The target is a winged helix-turn-helix transcriptional regulator from the PVC group of bacteria, possibly a single domain of it.

Target sequence: MANEATKNLTDLAEVFKALGHPTRLWIVRNLARQEMCVCDFVAGTGEEFSAVSQHLNVLKKARVVESEKRGKHVFYKLVYQCIPWLIDCMEVRNEVLQLSPQEQLAIAEQQRQKLIEYLKTLPLK

Starting binder, a 124-residue nanobody: QVQLVESGGGLVQAGDSLTLSCAASGRTDDIPARGWFRQHPGKEREFVASITIERGITYYADSVKGRFTISRDDVKNMVYLQMNSLKPEDTAVYYCAALVDRSGSSDGDFDYYWGQGTQVTVSS

The site on the target comprises helical residues, including Trp26, Val38 to Asp40, Val42 to Thr45 and Phe49, with neighbouring loops and strands that extend to Lys72, His73 and Val74. Both chains are numbered sequentially, without an antibody scheme. All structures and binding changes described here are computed rather than measured. Each variant is built on, and compared with, the best design so far, called the incumbent.

## R55Y

The predicted outcome of R55Y for target engagement is a large loss. In CDR2, Arg55 forms a salt bridge with target Asp40, which neutral tyrosine cannot reproduce. The variant yields no reliable complex, so charge pairing is only an inferred explanation.

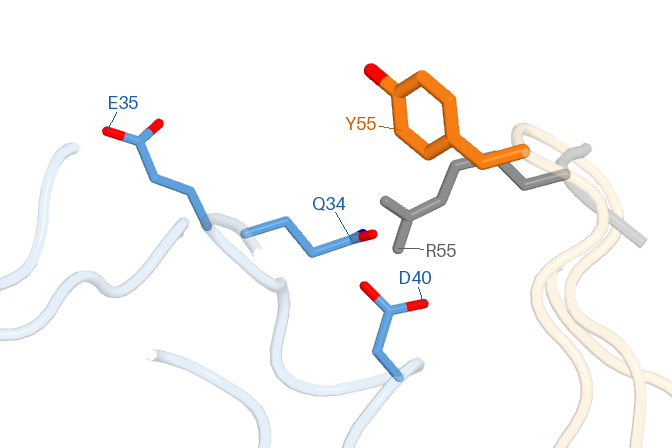
R55Y near target Gln34, Glu35 and Asp40, with the old side chain gray, the new one orange and target residues blue. Only one of the repeated predictions is pictured each time, with dashes for its possible hydrogen bonds; the text counts only contacts that most of the models share.

## D107L

Judged against the incumbent, the D107L variant's modelled hold is looser. CDR3 Asp107 only grazes target Val38, Phe49 and Val74, whereas leucine packs against Val74. That added contact does not explain the loss; the loop may prefer an acidic residue here.

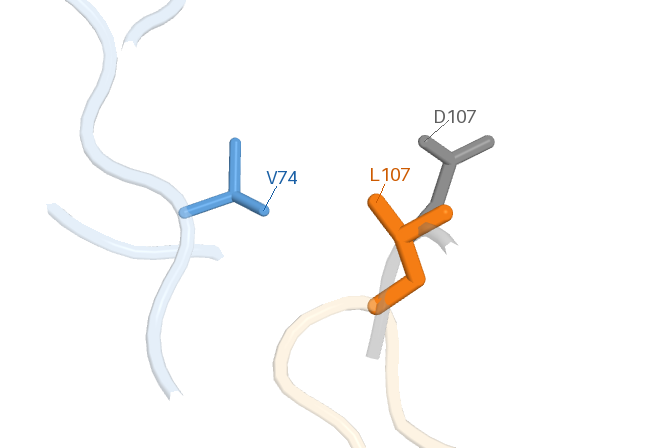
D107L with target Val74.

## P32A and I57L

Predicted affinity improves after P32A and I57L, and this variant becomes the incumbent. In CDR1, alanine rests on target Cys39 as proline did. In CDR2, leucine keeps isoleucine's marginal contact with target Gln34 and also brushes Asp40. These small changes leave the gain unexplained, and neither mutation can be credited alone.

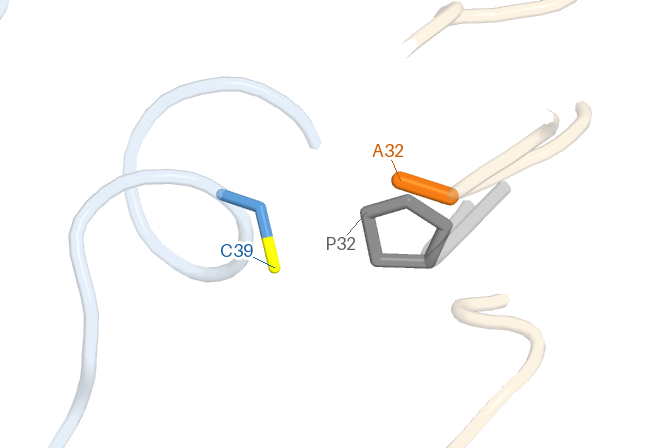
P32A with target Cys39.

## T52V

Against the incumbent, the T52V variant roughly ties on computed affinity and is not retained. CDR2 Thr52 skims target Asp40 and Ala43, while the similarly shaped valine packs against Cys39. Exchanging hydroxyl for methyl apparently matters little.

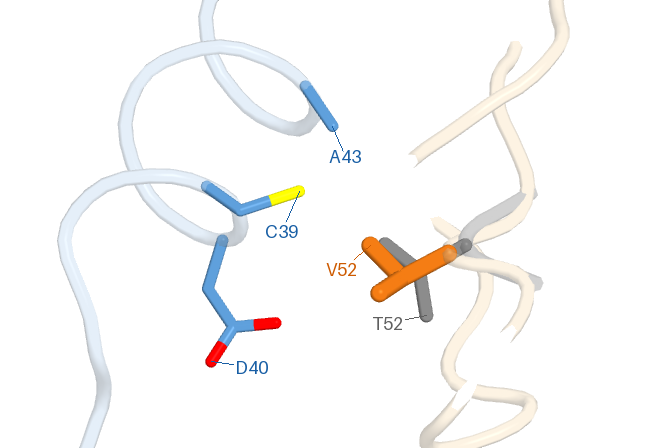
T52V with target Cys39, Asp40 and Ala43.

## Y112W

For Y112W, predicted binding strengthens, and the mutation is carried forward. CDR3 Tyr112 lies against target Val42 and Gly46 and hydrogen-bonds to the backbones of Val42 and Glu47. Tryptophan gives up the Val42 bond, keeps the other contacts and reaches Ala43. Its broader ring probably covers this nonpolar patch more fully.

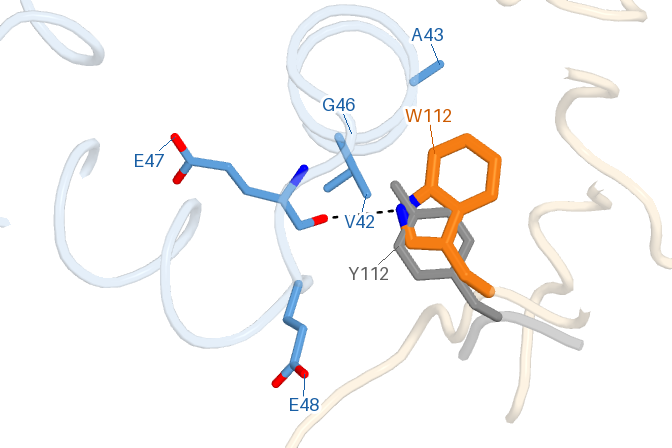
Y112W with target Val42, Ala43, Gly46 and Glu47.

## Y59S

The modelled outcome of Y59S is essentially no change, so the incumbent stands. CDR2 Tyr59 covers target Trp26, Met36 and Gly44, of which serine retains only Gly44. Binder Ser50 and Leu57 gain packing on target Ala43 and Asp40, respectively, which may offset the missing ring.

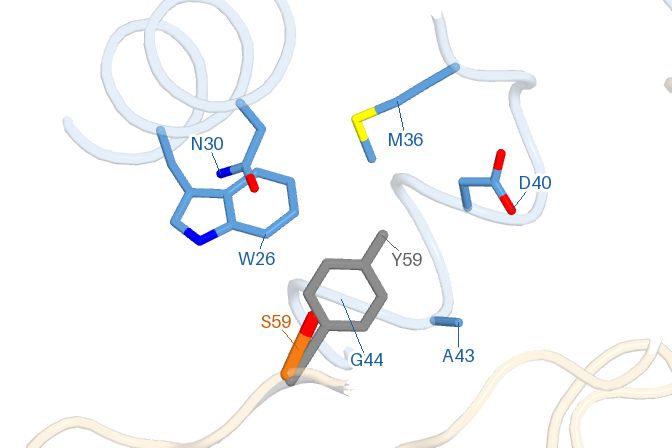
Y59S with target Trp26, Met36 and Gly44.

## D111E

The D111E variant's predicted hold is neither firmer nor looser than the incumbent's, and it is set aside. Neither acidic side chain at this CDR3 position makes a lasting contact with the target.

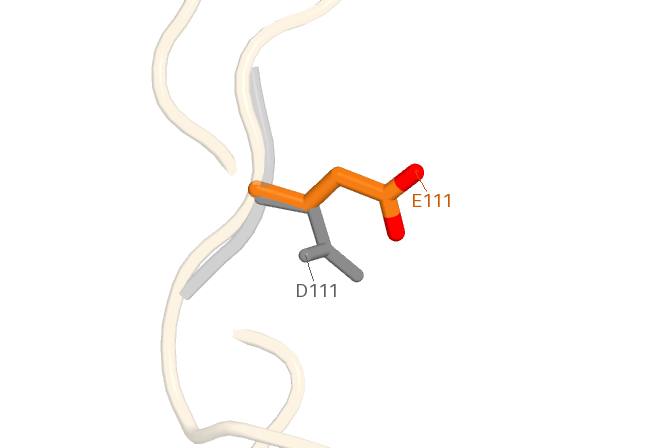
D111E, with no target residue near enough to draw.

## F110T

Computed affinity falls after F110T. CDR3 Phe110 spans target Cys39 and Phe49, but threonine reaches only Phe49. The smaller, more polar side chain likely leaves hydrophobic surface uncovered.

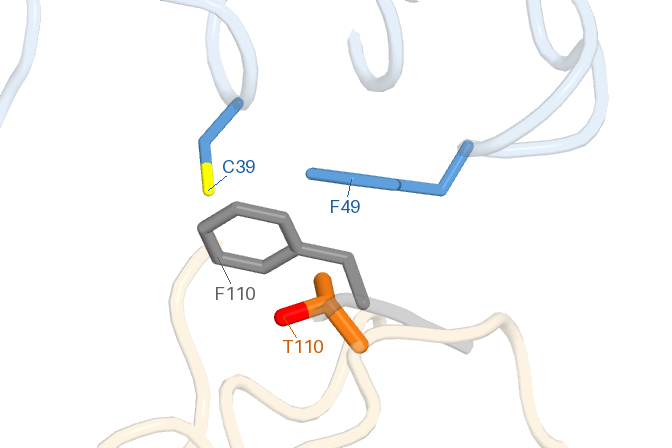
F110T with target Cys39 and Phe49.

## E54Y and W112Y

Against the incumbent, the variant with E54Y and W112Y loses on predicted affinity. In CDR2, Glu54's hydrogen bond to target His73 gives way to tyrosine packing. Restoring Tyr112 recovers the bond to target Val42's backbone but forfeits Ala43. Binder Leu99 also loses Ala43, while Ser50 gains packing there and Arg55 on target Phe75. The earlier Y112W result suggests the reversion contributes; the effect of E54Y remains unresolved.

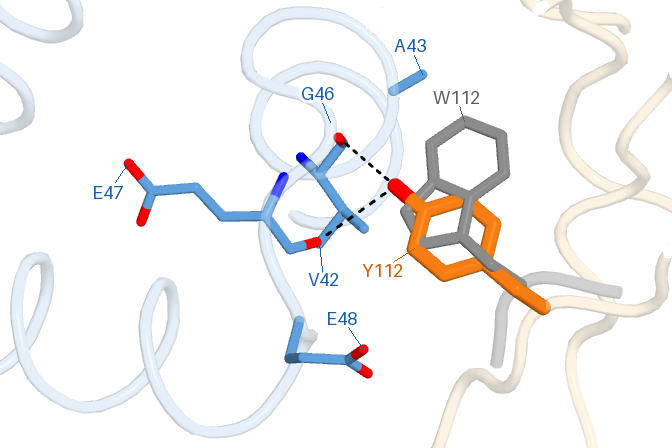
W112Y with target Val42, Ala43, Gly46 and Glu47.

## R55H and D107H

With R55H and D107H, modelled binding weakens. Binder Arg55 pairs with target Asp40 and, in the incumbent, hydrogen-bonds to the Glu35 backbone; the shorter, mostly neutral histidine holds no stable contact. Binder His107 grazes target Phe49 as aspartate did. The lost arginine interactions are a plausible cause, although removing the acid may also count.

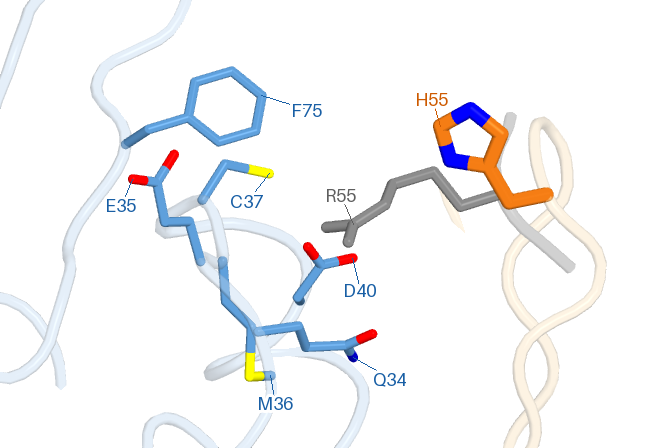
R55H with target Glu35, Asp40 and neighbouring residues.

## D107E

The predicted outcome of D107E is little or no change, and aspartate stays. Both binder residues merely brush target Phe49. Since the variants with leucine or histidine fare worse, charge may matter more here than length.

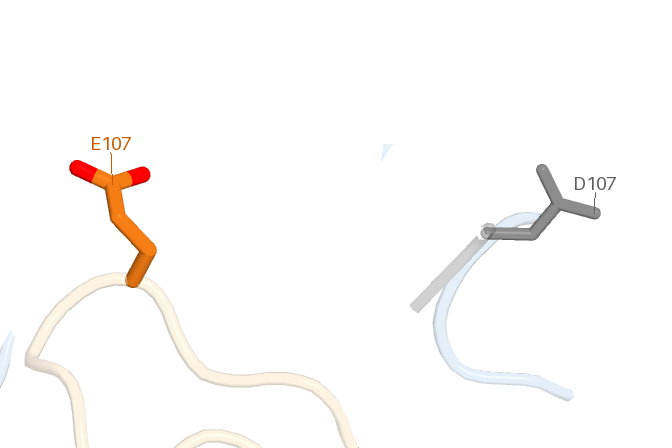
D107E, with the old binder overlaid on the new pose and no target residue within drawing range.

## L99K and D109N

Judged against the incumbent, the variant with L99K and D109N has a far looser predicted hold. In CDR3, Leu99 sits on target Val42 and Ala43, while Asp109 hardly meets Phe49. No dependable binding mode emerges for the variant. Lysine's charge would suit that nonpolar patch poorly, but the two mutations are not separated.

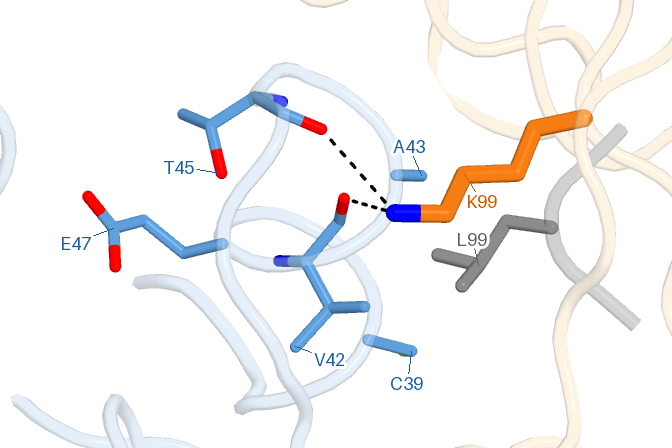
L99K with target Cys39, Val42, Ala43, Thr45 and Glu47.

## G108F

Computed affinity after G108F is about the same, leaving the incumbent in place. CDR3 Gly108 makes only glancing contact with target Phe49, and phenylalanine does no more despite its large ring.

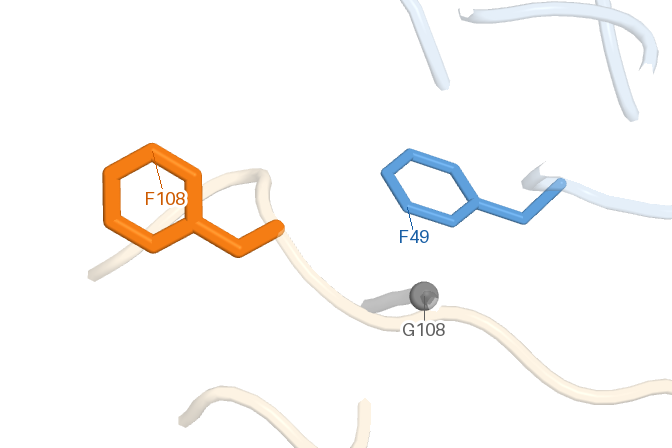
G108F with target Phe49, the old binder overlaid on the new pose.

## R55K and Y59H

Against the incumbent, the variant with R55K and Y59H loses on modelled affinity. Binder Lys55 keeps the salt bridge to target Asp40 but lacks arginine's bond to the Glu35 backbone. Binder His59 retains target Trp26 and Gly44 but loses Met36. Because Y59S is tolerated, the lysine is the likelier cause, suggesting that positive charge alone may not replace arginine.

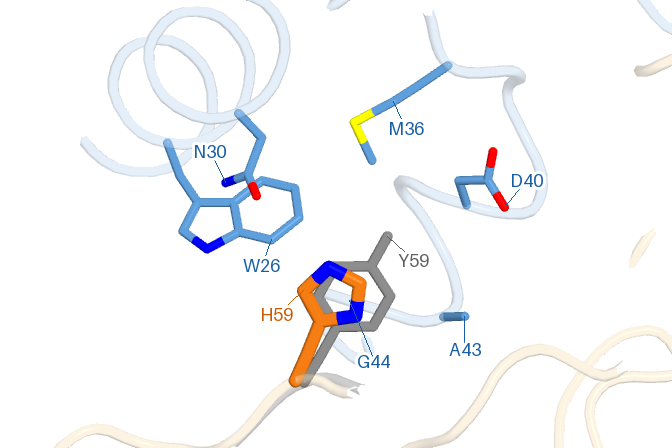
Y59H with target Trp26, Met36 and Gly44.

## S50L

For S50L, predicted binding weakens sharply. CDR2 Ser50 hydrogen-bonds to the backbone of target Ala43, and with leucine the complex cannot be modelled with confidence. Leucine has no hydroxyl for that bond and probably crowds the target helix.

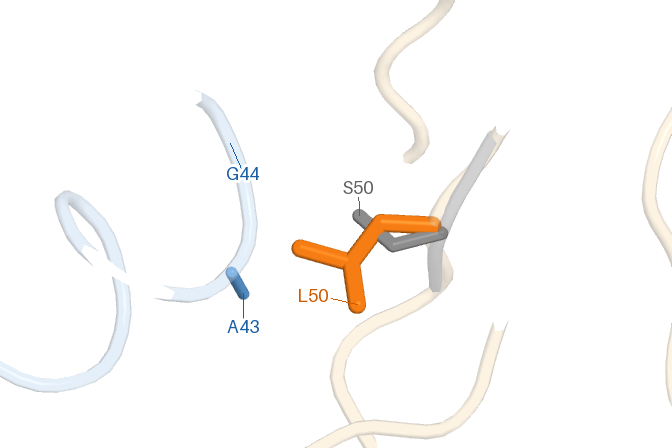
S50L with target Ala43 and Gly44, the variant overlaid on the earlier design's pose.

## G108E

The predicted outcome of G108E is an improvement, making this variant the incumbent. Where binder Gly108 only skims target Phe49, glutamate packs against Val38, Phe49, His73 and Val74 and hydrogen-bonds to His73 and the Val74 backbone. Elsewhere, binder Asp101 bonds to target His73, Phe110 packs against that histidine, and the Ser105 backbone bonds to target Lys69, although binder Tyr59 loses target Met36. The carboxylate plausibly anchors CDR3 to the strands through bonds that phenylalanine's side chain cannot make.

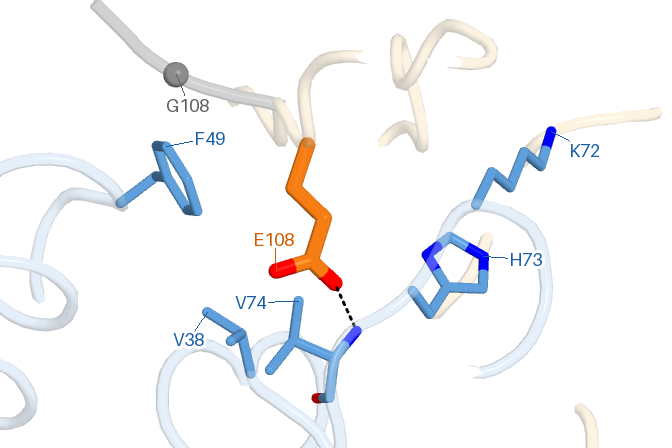
G108E with target Val38, Phe49, Lys72, His73 and Val74, the old binder overlaid on the new pose.

## G104E

The G104E variant's computed hold is about as firm as the incumbent's, and it is not kept. Like glycine, glutamate at this CDR3 position scarcely contacts target Lys72, so the opposite charges form no salt bridge.

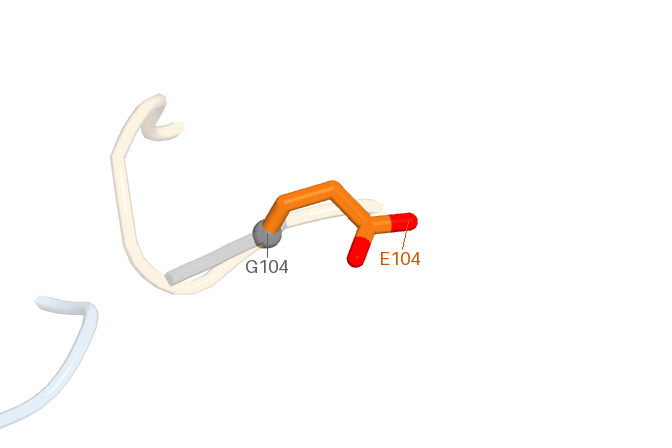
G104E, with no target residue close enough to show.

## A33F

Predicted affinity drops steeply after A33F. CDR1 Ala33 lightly touches target Ala43, and the phenylalanine variant has no convincing bound arrangement. There is probably too little room for a ring beside the helix.

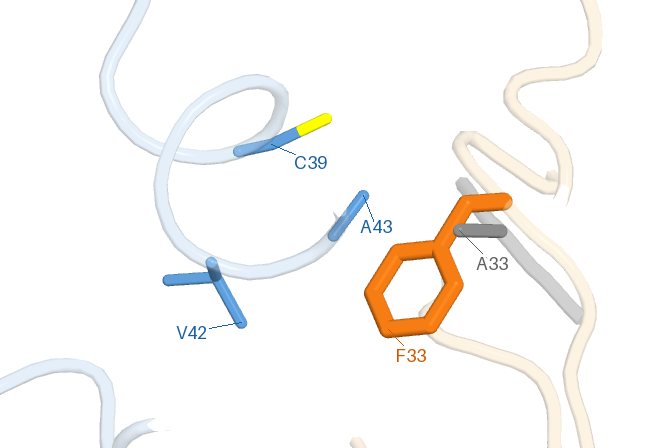
A33F with target Cys39, Val42 and Ala43.

## What the predictions favor

The best design carries P32A, I57L, Y112W and G108E. It has a confidently modelled interface and is predicted to bind far better than the starting nanobody.

Final sequence: QVQLVESGGGLVQAGDSLTLSCAASGRTDDIAARGWFRQHPGKEREFVASITIERGLTYYADSVKGRFTISRDDVKNMVYLQMNSLKPEDTAVYYCAALVDRSGSSDEDFDWYWGQGTQVTVSS

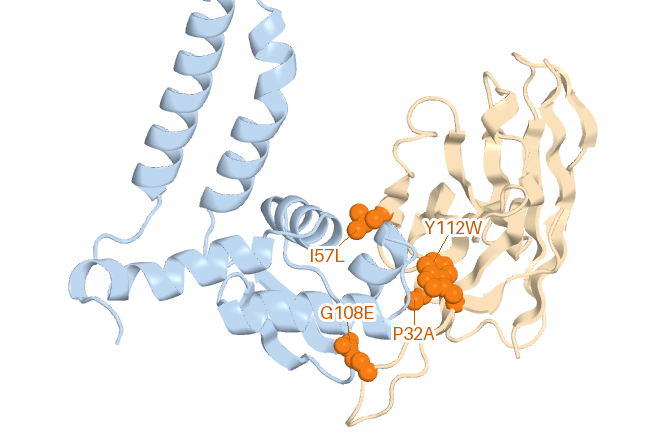
The final complex, with the target pale blue, the binder pale orange and side chains that differ from the start as orange spheres.

The predictions favor broad hydrophobic cover of target Cys39, Val42, Ala43 and Phe49 by binder Leu99, Phe110 and Trp112, with framework Phe37 and Phe47 resting around target Gly46. Around this core they favor precise polar partners from the binder: Arg55 for target Asp40, a small Ser50 for the Ala43 backbone, and Glu108 for His73 and Val74. An acidic residue also appears preferable at binder position 107, whereas positions 52, 59, 104 and 111 tolerate the single mutations tried.

They disfavor bulk at binder positions 33 and 50, shrinking the rings at 110 and 112, replacing Arg55 and, less certainly, placing a charge at 99.